Editing a nanobody against the transcriptional regulator immR

The target was the HTH-type transcriptional regulator immR from Blautia, or a domain of it: MGNRLRILRKTRNLTQEVVSSELGISQQTLSRCEIDITTLQIDLLYKIAQYYNVSTDYILGLSDNKWTTEQNILVNQFFLKYQDIFEAFEALDDYDKELIRGLIAQMKKIKNERY

The starting nanobody, numbered sequentially along its chain, was: QVQLVQSGGGLVQAGGSLRLSCAASVRIFRFFQFGWYRQAPGKQRELVADINLVGSTKYADSGKGRFTISRDNAKNTVYLQMNRLKPEDTAVYYCHAELGFNLDANAWGQGTQVTVSS

The predicted pose of the binder on its target:
């Protein structure tokens, strides 16, 4: 549970000293929260979520999805924009899916070479 | 696997400007969030700026008002525009990429030296 805060910090290659300073708390306070998330006050939870740019649900262990509601809305809108392509692709067998993936990759390579 | 290639650093006089670039080799670039971090000699790495997939940005106080992070989803590239540079901005700058639902989908750029002479 509190392990998620440690993972978020370590994947960004930050020390507890730097993070606690940025959050305006003691290193001891951050260390406690990284061990036991239930020691976390709501105002600090808000600051931590904003600092790492992840959802509070992820921090609290209620979801494995780090995306905030706004970010999920963007992702959903992107998939809805291309829903007909996704549905058509899903109807293909695995052989045809790999053929299409290869075509897209080649077209992307050609486009990058023209630029 | 995510590969990040940085460019744009160098030596500049105080008051000058630099633009750092970070080109990402990923299939789903638009869903990654990115950050710029820096590490000065003898100091710990610190966040400079980040940008999420909806384009929302955050800046450390040290660069607020002088630095601008941006992303170009068509070119798979993230930028850090640094204006009115100060000698204390001298550091190695690193870009970082992270995907919100897969902890293994993160990477660091190779680092770019920025040196600001007084």
């Amino acid at each position: 549970m509190g392990n998620r805060l440690r993972i978020l910090r370590k994947t960004r290659n930050l020390t507890q000293e730097v993070v606690s300073s940025e959050l305006g708390i003691s290193q001891q306070t951050l260390s406690r929260c990284e061990i036991d998330i239930t020691t976390l006050q709501i105002d600090l939870l808000y600051k931590i979520a904003q600092y790492y740019n992840v959802s509070t649900d992820y921090i609290l262990g209620l979801s494995d999805n780090k995306w905030t509601t706004e970010q999920n809305i963007l992702v959903n809108q992107f998939f809805l924009k291309y829903q007909d392509i996704f549905e058509a692709f899903e109807a293909l067998d695995d052989y045809d899916k790999e053929l299409i993936r290869g075509l897209i990759a080649q077209m992307k390579k050609i486009k990058n070479e023209r630029y | 696997q995510v590969q990040l290639v940085q460019s744009g650093g160098g030596l500049v006089q105080a008051g000058g400007s630099l633009r750092l670039s970070c080109a990402a080799s990923v299939r789903i670039f638009r869903f990654f969030q990115f950050g710029w971090y820096r590490q000065a000699p003898g100091k710990q790495r610190e966040l400079v700026a980040d940008i999420n997939l909806v384009g929302s940005t955050k800046y450390a106080d040290s660069g607020k008002g002088r630095f601008t992070i941006s992303r170009d989803n068509a070119k798979n590239t993230v930028y850090l525009q640094m204006n009115r540079l100060k000698p204390e901005d001298t550091a190695v700058y690193y870009c970082h990429a992270e995907l919100g639902f897969n902890l293994d989908a993160n990477a660091w750029g190779q680092g770019t030296q920025v040196t600001v002479s007084s």

All structures and effects of edits were inferred from computer predictions, not measured.

Round 1 changed L to V at position 53, in the binder's CDR2, and the variant was predicted to grip the target about as tightly as the running best, here the starting design. Like leucine, valine rested against target W67 and Q71, so a shorter hydrophobic side chain appeared sufficient. The edit was not kept.

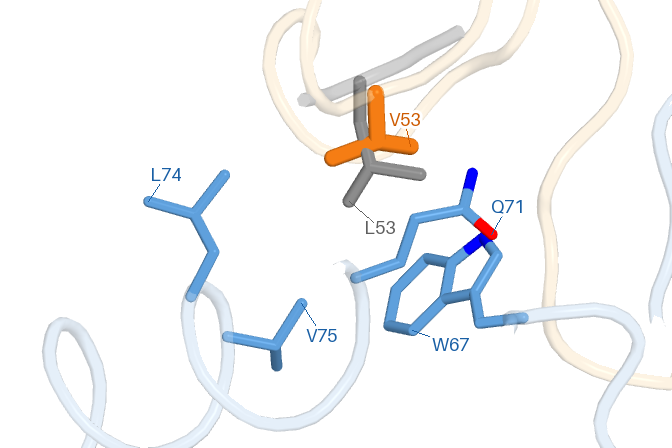
L to V at position 53 near target W67, Q71, L74 and V75, with the old side chain gray, the new one orange and target residues blue. Throughout, dashed lines are the polar contacts of just the one model drawn; the text goes by what most predictions agree on, which may be fewer bonds.

In round 2, N to Y at position 52, also in CDR2, was predicted to make the binder neither tighter nor looser. Asparagine had touched target Q71, whereas the larger tyrosine lay against target N53. Changing partners brought no evident gain, and asparagine stayed.

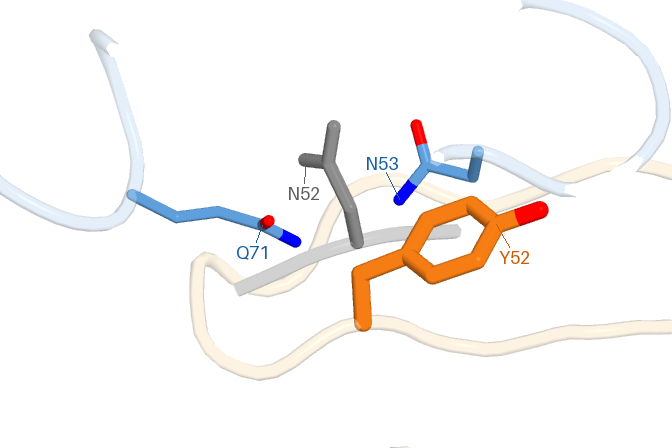
N to Y at position 52, with target N53 and Q71.

Round 3 made G to V at position 100, in CDR3, and predicted affinity was far lower than for the running best. The glycine backbone had hydrogen-bonded to the backbone of target K66, and the variant could not be placed reliably. Lacking a side chain, glycine permits close approaches and unusual backbone angles, which branched valine may have prevented.

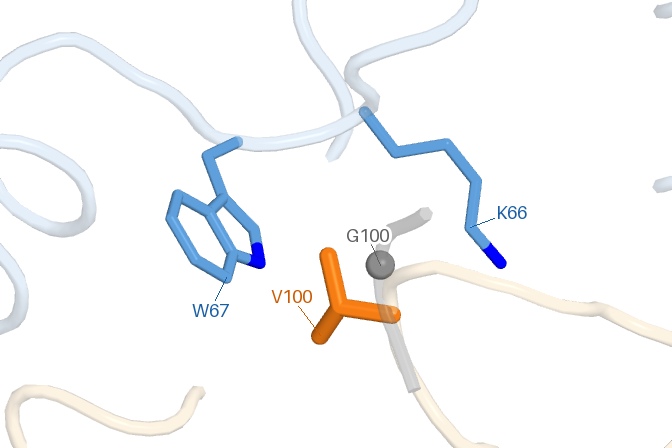
G to V at position 100, with target K66 and W67.

Round 4 combined R to E at position 30, G to V at position 100 and L to I at position 103, which greatly weakened the modelled association. Binder R30, in CDR1, had leaned on target F78, while L103 had only grazed target Y58 and K66. No dependable complex emerged. The valine had been damaging alone and could explain the loss, leaving the charge reversal at position 30 unjudged.

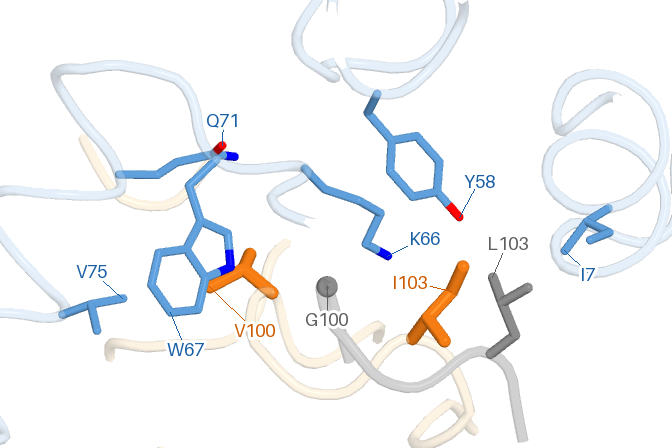
G to V at position 100 and L to I at position 103, with target Y58, K66 and W67.

Round 5 made L to I at position 103 alone, and the binder was expected to hold on about as tightly as the running best. Leucine's marginal contacts gave way to no consistent contact, suggesting that neither hydrophobic side chain contributed much. The edit was dropped.

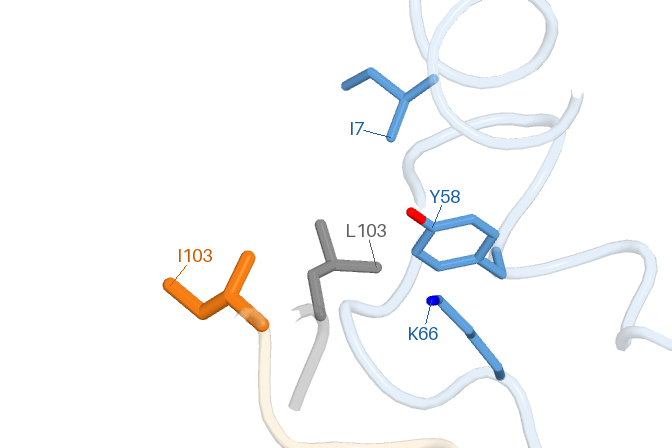
L to I at position 103, with target I7, Y58 and K66.

In round 6, D to E at position 50, I to Y at position 51 and F to L at position 101 were predicted to give a looser binder. Binder D50 had brushed target Y51 and N53, binder I51 had lacked a regular partner, and F101 had packed against target W67. The variant's placement was uncertain. Losing the aromatic pairing or crowding CDR2 could have been responsible, but the edits were not separated.

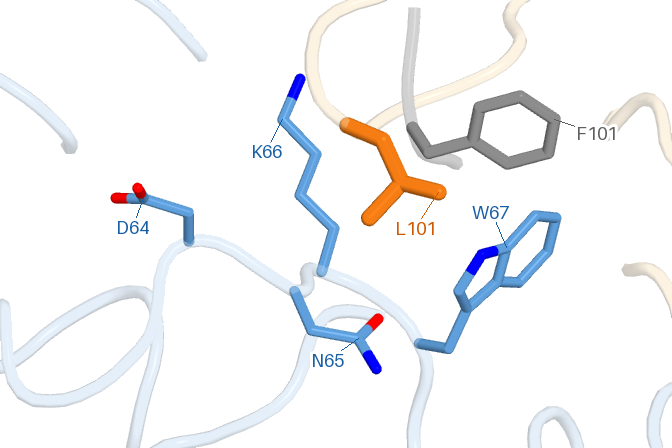
F to L at position 101, with target D64, N65, K66 and W67.

For round 7, G to R at position 100, computed affinity was far lower. No convincing arrangement remained to show the backbone bond to target K66. Long, charged arginine had fared like short, hydrophobic valine, pointing to a need for glycine's size or flexibility.

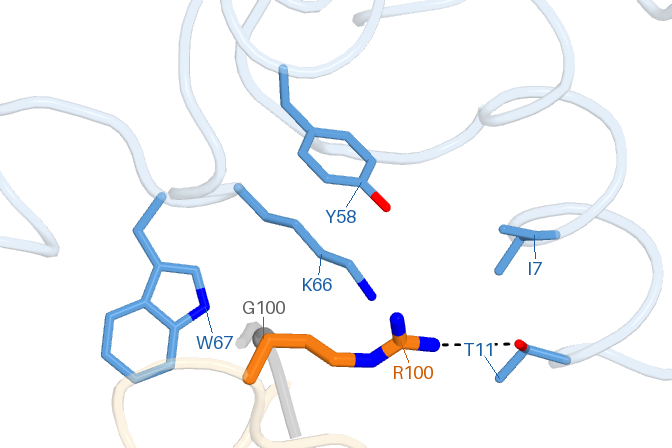
G to R at position 100, with target Y58, K66 and W67.

In round 8, V to N at position 54, in CDR2, left the predicted association essentially unchanged. Valine had touched target E70, Q71 and L74, and asparagine kept only L74. Meanwhile binder F31 reached target F79, and binder N52 hydrogen-bonded to target Q71. Either these changes balanced or the valine mattered little. The edit was not retained.

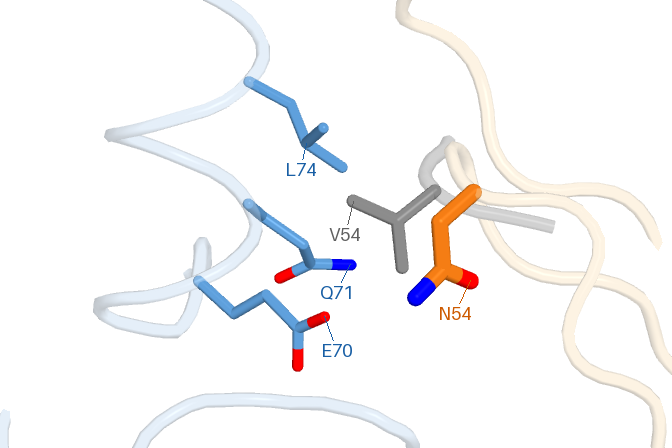
V to N at position 54, with target E70, Q71 and L74.

With N to A at position 106 in round 9, the modelled grip stayed about the same. This CDR3 asparagine had only skimmed target T11, and alanine had no lasting contact, so the amide seemed dispensable here. The running best stood.

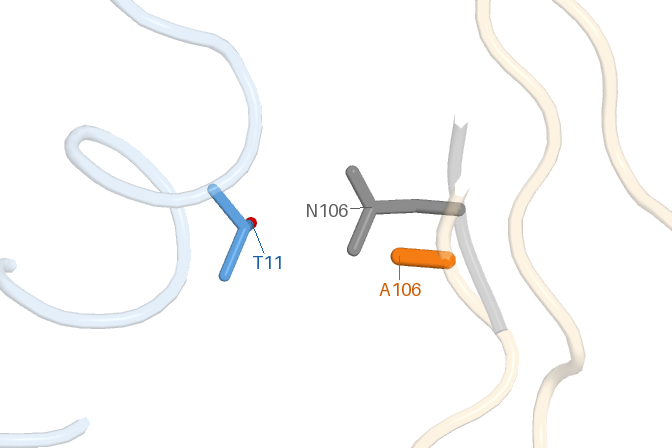
N to A at position 106, with target T11.

Round 10 brought I to L at position 51, L to Y at position 53 and G to W at position 100, giving a binder predicted to be much looser. It had no trustworthy position on the target, so the earlier packing on target W67 and Q71 and the bond to target K66 could not be followed. Replacing the glycine was the likeliest cause, though the CDR2 edits may have contributed.

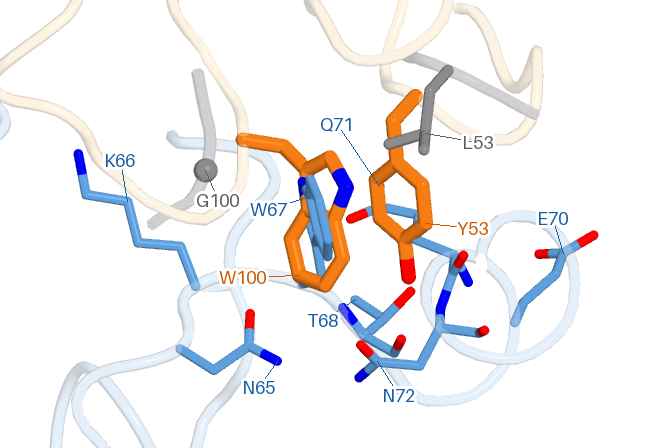
L to Y at position 53 and G to W at position 100, overlaid on the earlier pose, with target K66, W67 and Q71.

The round 11 variant, E to N at position 98 in CDR3, had lower predicted affinity. Glutamate had formed salt bridges with target R12 and K66. Shorter, neutral asparagine could not offer those positive side chains a countercharge, which may explain why no clear binding mode appeared.

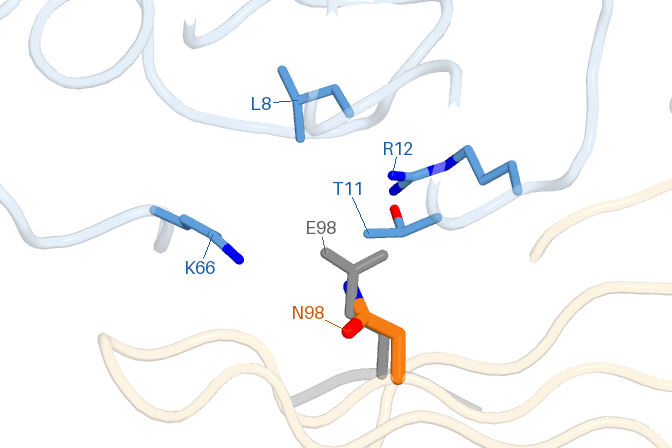
E to N at position 98, with target L8, T11, R12 and K66.

In round 12, L to R at position 53 sharply weakened the computed association. Leucine had sat against target W67 and Q71, and the arginine variant had no reliable fit. Since valine had been tolerated, this patch seemed to suit a compact hydrophobic group better than a long, charged one that is costly to remove from water.

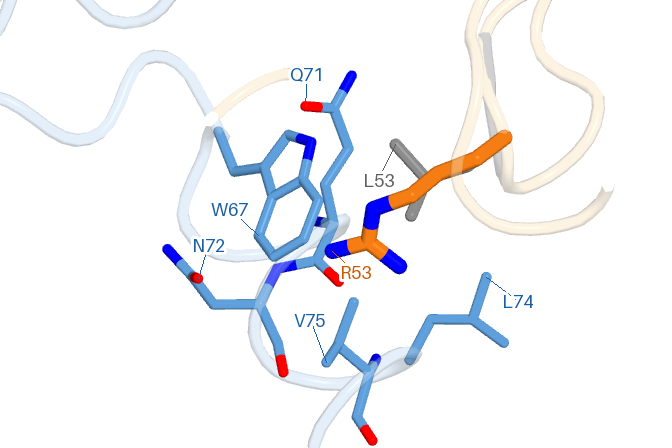
L to R at position 53, overlaid on the earlier pose, with target W67, Q71 and V75.

After E to L at position 98 in round 13, the binder was expected to grip more loosely. Leucine could not form salt bridges to target R12 and K66, and the complex was again poorly defined. Both a polar and a hydrophobic replacement had now lost ground, implying that the negative charge mattered.

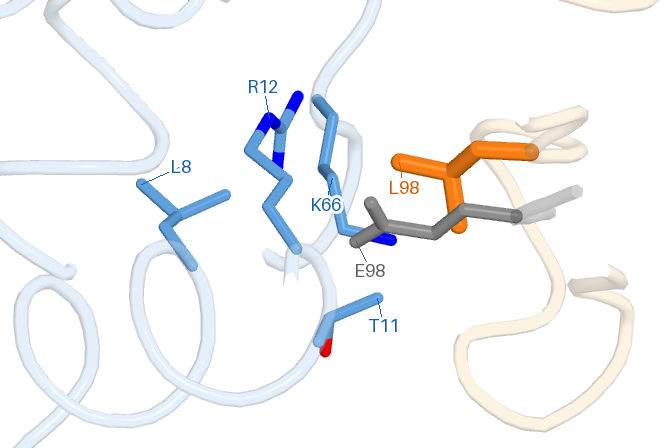
E to L at position 98, with target L8, T11, R12 and K66.

In round 14, N to T at position 52 was predicted to make a tighter binder, which became the running best. Threonine packed against target N53 instead of Q71, while binder F31 gained target F79 and binder L99 gained target W67. Tyrosine had also reached N53 without benefit, and the F79 contact had appeared in round 8, so neither alone explained the gain. Perhaps the small, branched threonine seated the loops better.

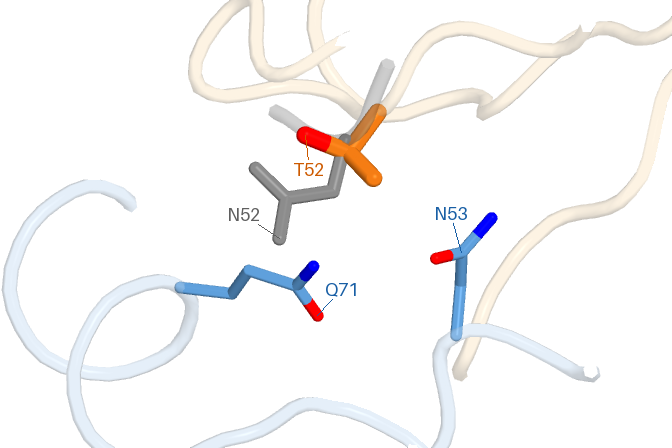
N to T at position 52, with target N53 and Q71.

Round 15 made T to L at position 52, K to R at position 58 and N to K at position 106, and predicted affinity fell far below that of the running best. In that design, binder T52 had touched target N53, binder K58 had hydrogen-bonded to target N53 and the backbone of target Y51, and N106 had rested on target T11. The variant could not be positioned with confidence. All three replacements were larger, making crowding plausible, but none could be singled out.

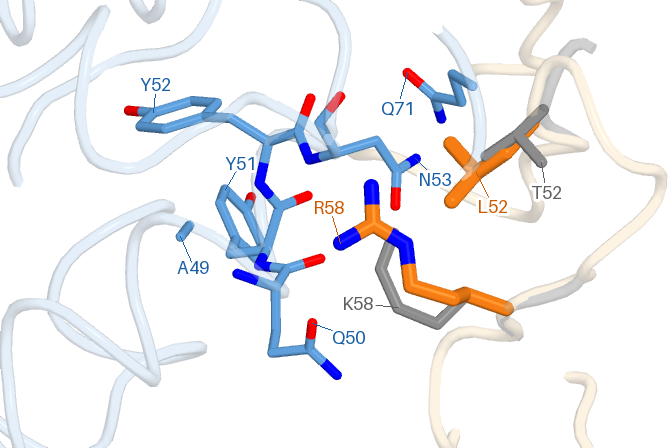
T to L at position 52 and K to R at position 58, overlaid on the earlier pose, with target Y51, N53 and Q71.

In round 16, L to D at position 103 strengthened the predicted association and was carried forward alongside T52. Leucine had made no stable contact, whereas aspartate formed a salt bridge with target K66, although binder L99 lost its packing on target W67. An acid beside a lysine plausibly suited the site better than an idle hydrophobic group.

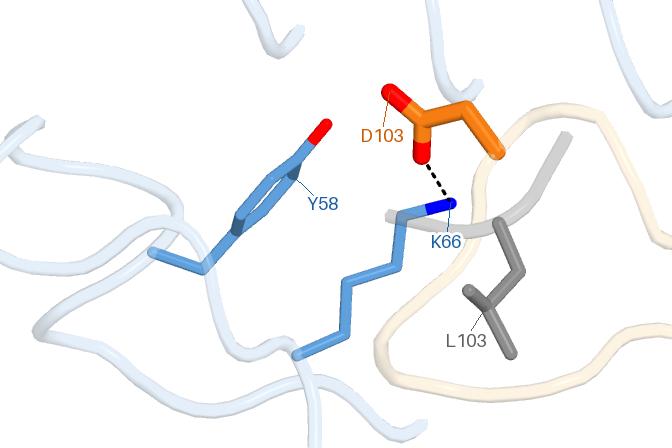
L to D at position 103, with the old binder overlaid on the new pose, near target Y58 and K66.

With D to S at position 103 in round 17, the binder was predicted to hold about as tightly as the running best. Serine only grazed target K66, and binder L99 regained target W67. That contact may have offset the lost salt bridge, or the previous gain may have come largely from replacing leucine with something small and polar. Aspartate stayed.

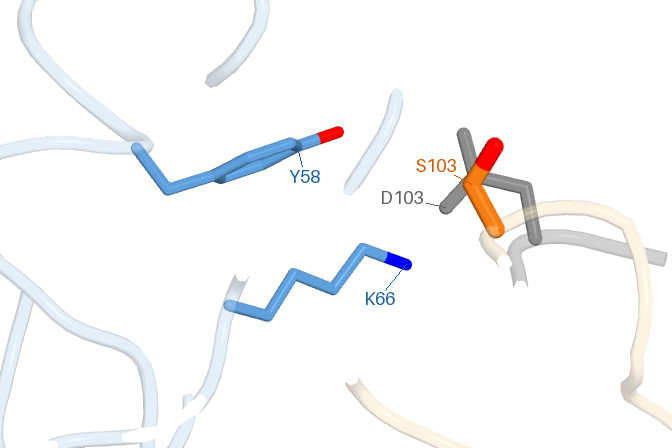
D to S at position 103, with target Y58 and K66.

Round 18 combined V to A at position 54, L to G at position 99 and N to K at position 102. The binder was predicted to be tighter, and all three edits were kept. Alanine retained only light contact with target Q71 and L74, and position 99 went from brushing target W67 to brushing target K66. Where asparagine had lacked a partner, K102 lay against target Y58 and D64 and made a backbone-to-backbone hydrogen bond with D64, despite the nearby positive charge of target R4.

Elsewhere, binder Q33 gained hydrogen bonds to target N53 and the backbone of target Y52, and binder H96 gained one to the backbone of target T11, while D103 lost its salt bridge. Glycine may have let CDR3 resettle with lysine's long chain along the surface, but the credit belonged to the edits jointly.

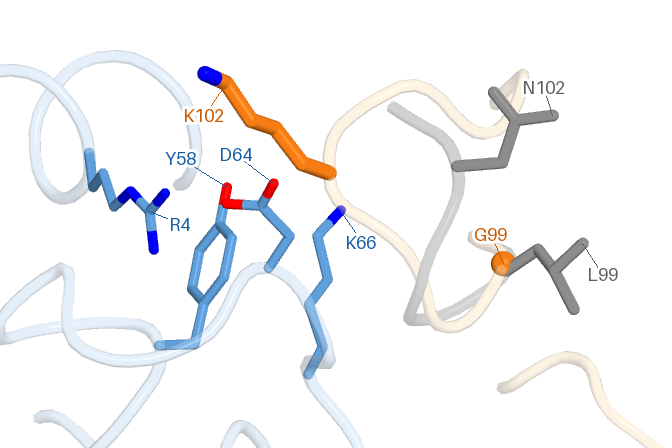
L to G at position 99 and N to K at position 102, with the old binder overlaid on the new pose, near target R4, Y58, D64 and K66.

Round 19 made K to M at position 58, H to E at position 96 and F to E at position 101, and computed affinity was far lower. Binder K58 and H96 had hydrogen-bonded to the backbones of target Y51 and T11, respectively, and F101 had covered target N65 and W67. No credible complex was found. Removing two hydrogen-bond donors and trading an aromatic ring for a charge could each have hurt.

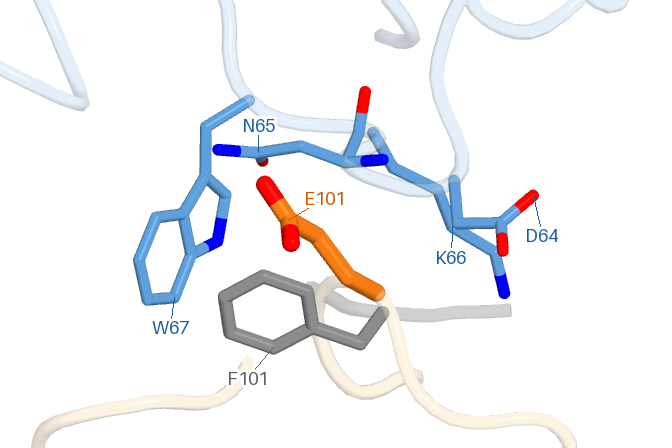
F to E at position 101, overlaid on the earlier pose, with target N65, K66 and W67.

The overall best was the round 18 design: QVQLVQSGGGLVQAGGSLRLSCAASVRIFRFFQFGWYRQAPGKQRELVADITLAGSTKYADSGKGRFTISRDNAKNTVYLQMNRLKPEDTAVYYCHAEGGFKDDANAWGQGTQVTVSS

It differed from the start at T52, A54, G99, K102 and D103 and was predicted to bind far better, although confidence in its interface was only moderate.

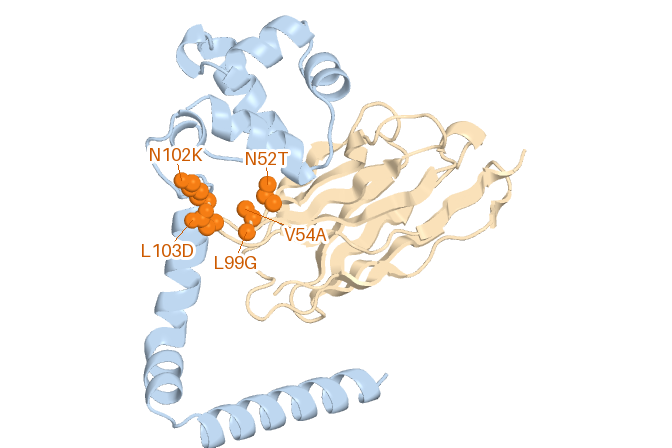
The whole final complex, with the target pale blue, the binder pale orange and side chains that differ from the start as orange spheres.

The predictions favored a binder that covered target W67 and the neighboring helix with aromatic F31 and F101 and a compact hydrophobic residue at position 53. Around target K66, they favored glycine at binder position 100 for a backbone hydrogen bond and glutamate at 98 for salt bridges that also included target R12. Threonine was preferred at binder position 52 and a small polar or acidic residue at 103, while A54, G99 and K102 helped as a set. Binder Q33, D50, K58 and H96 supplied hydrogen bonds, and framework Y37, Q44, R45 and W108 met the target between T11 and V18, though none of these was tested alone. The changes to avoid, by these predictions, were adding a side chain at position 100, removing the negative charge at 98 and placing a long, charged residue at 53.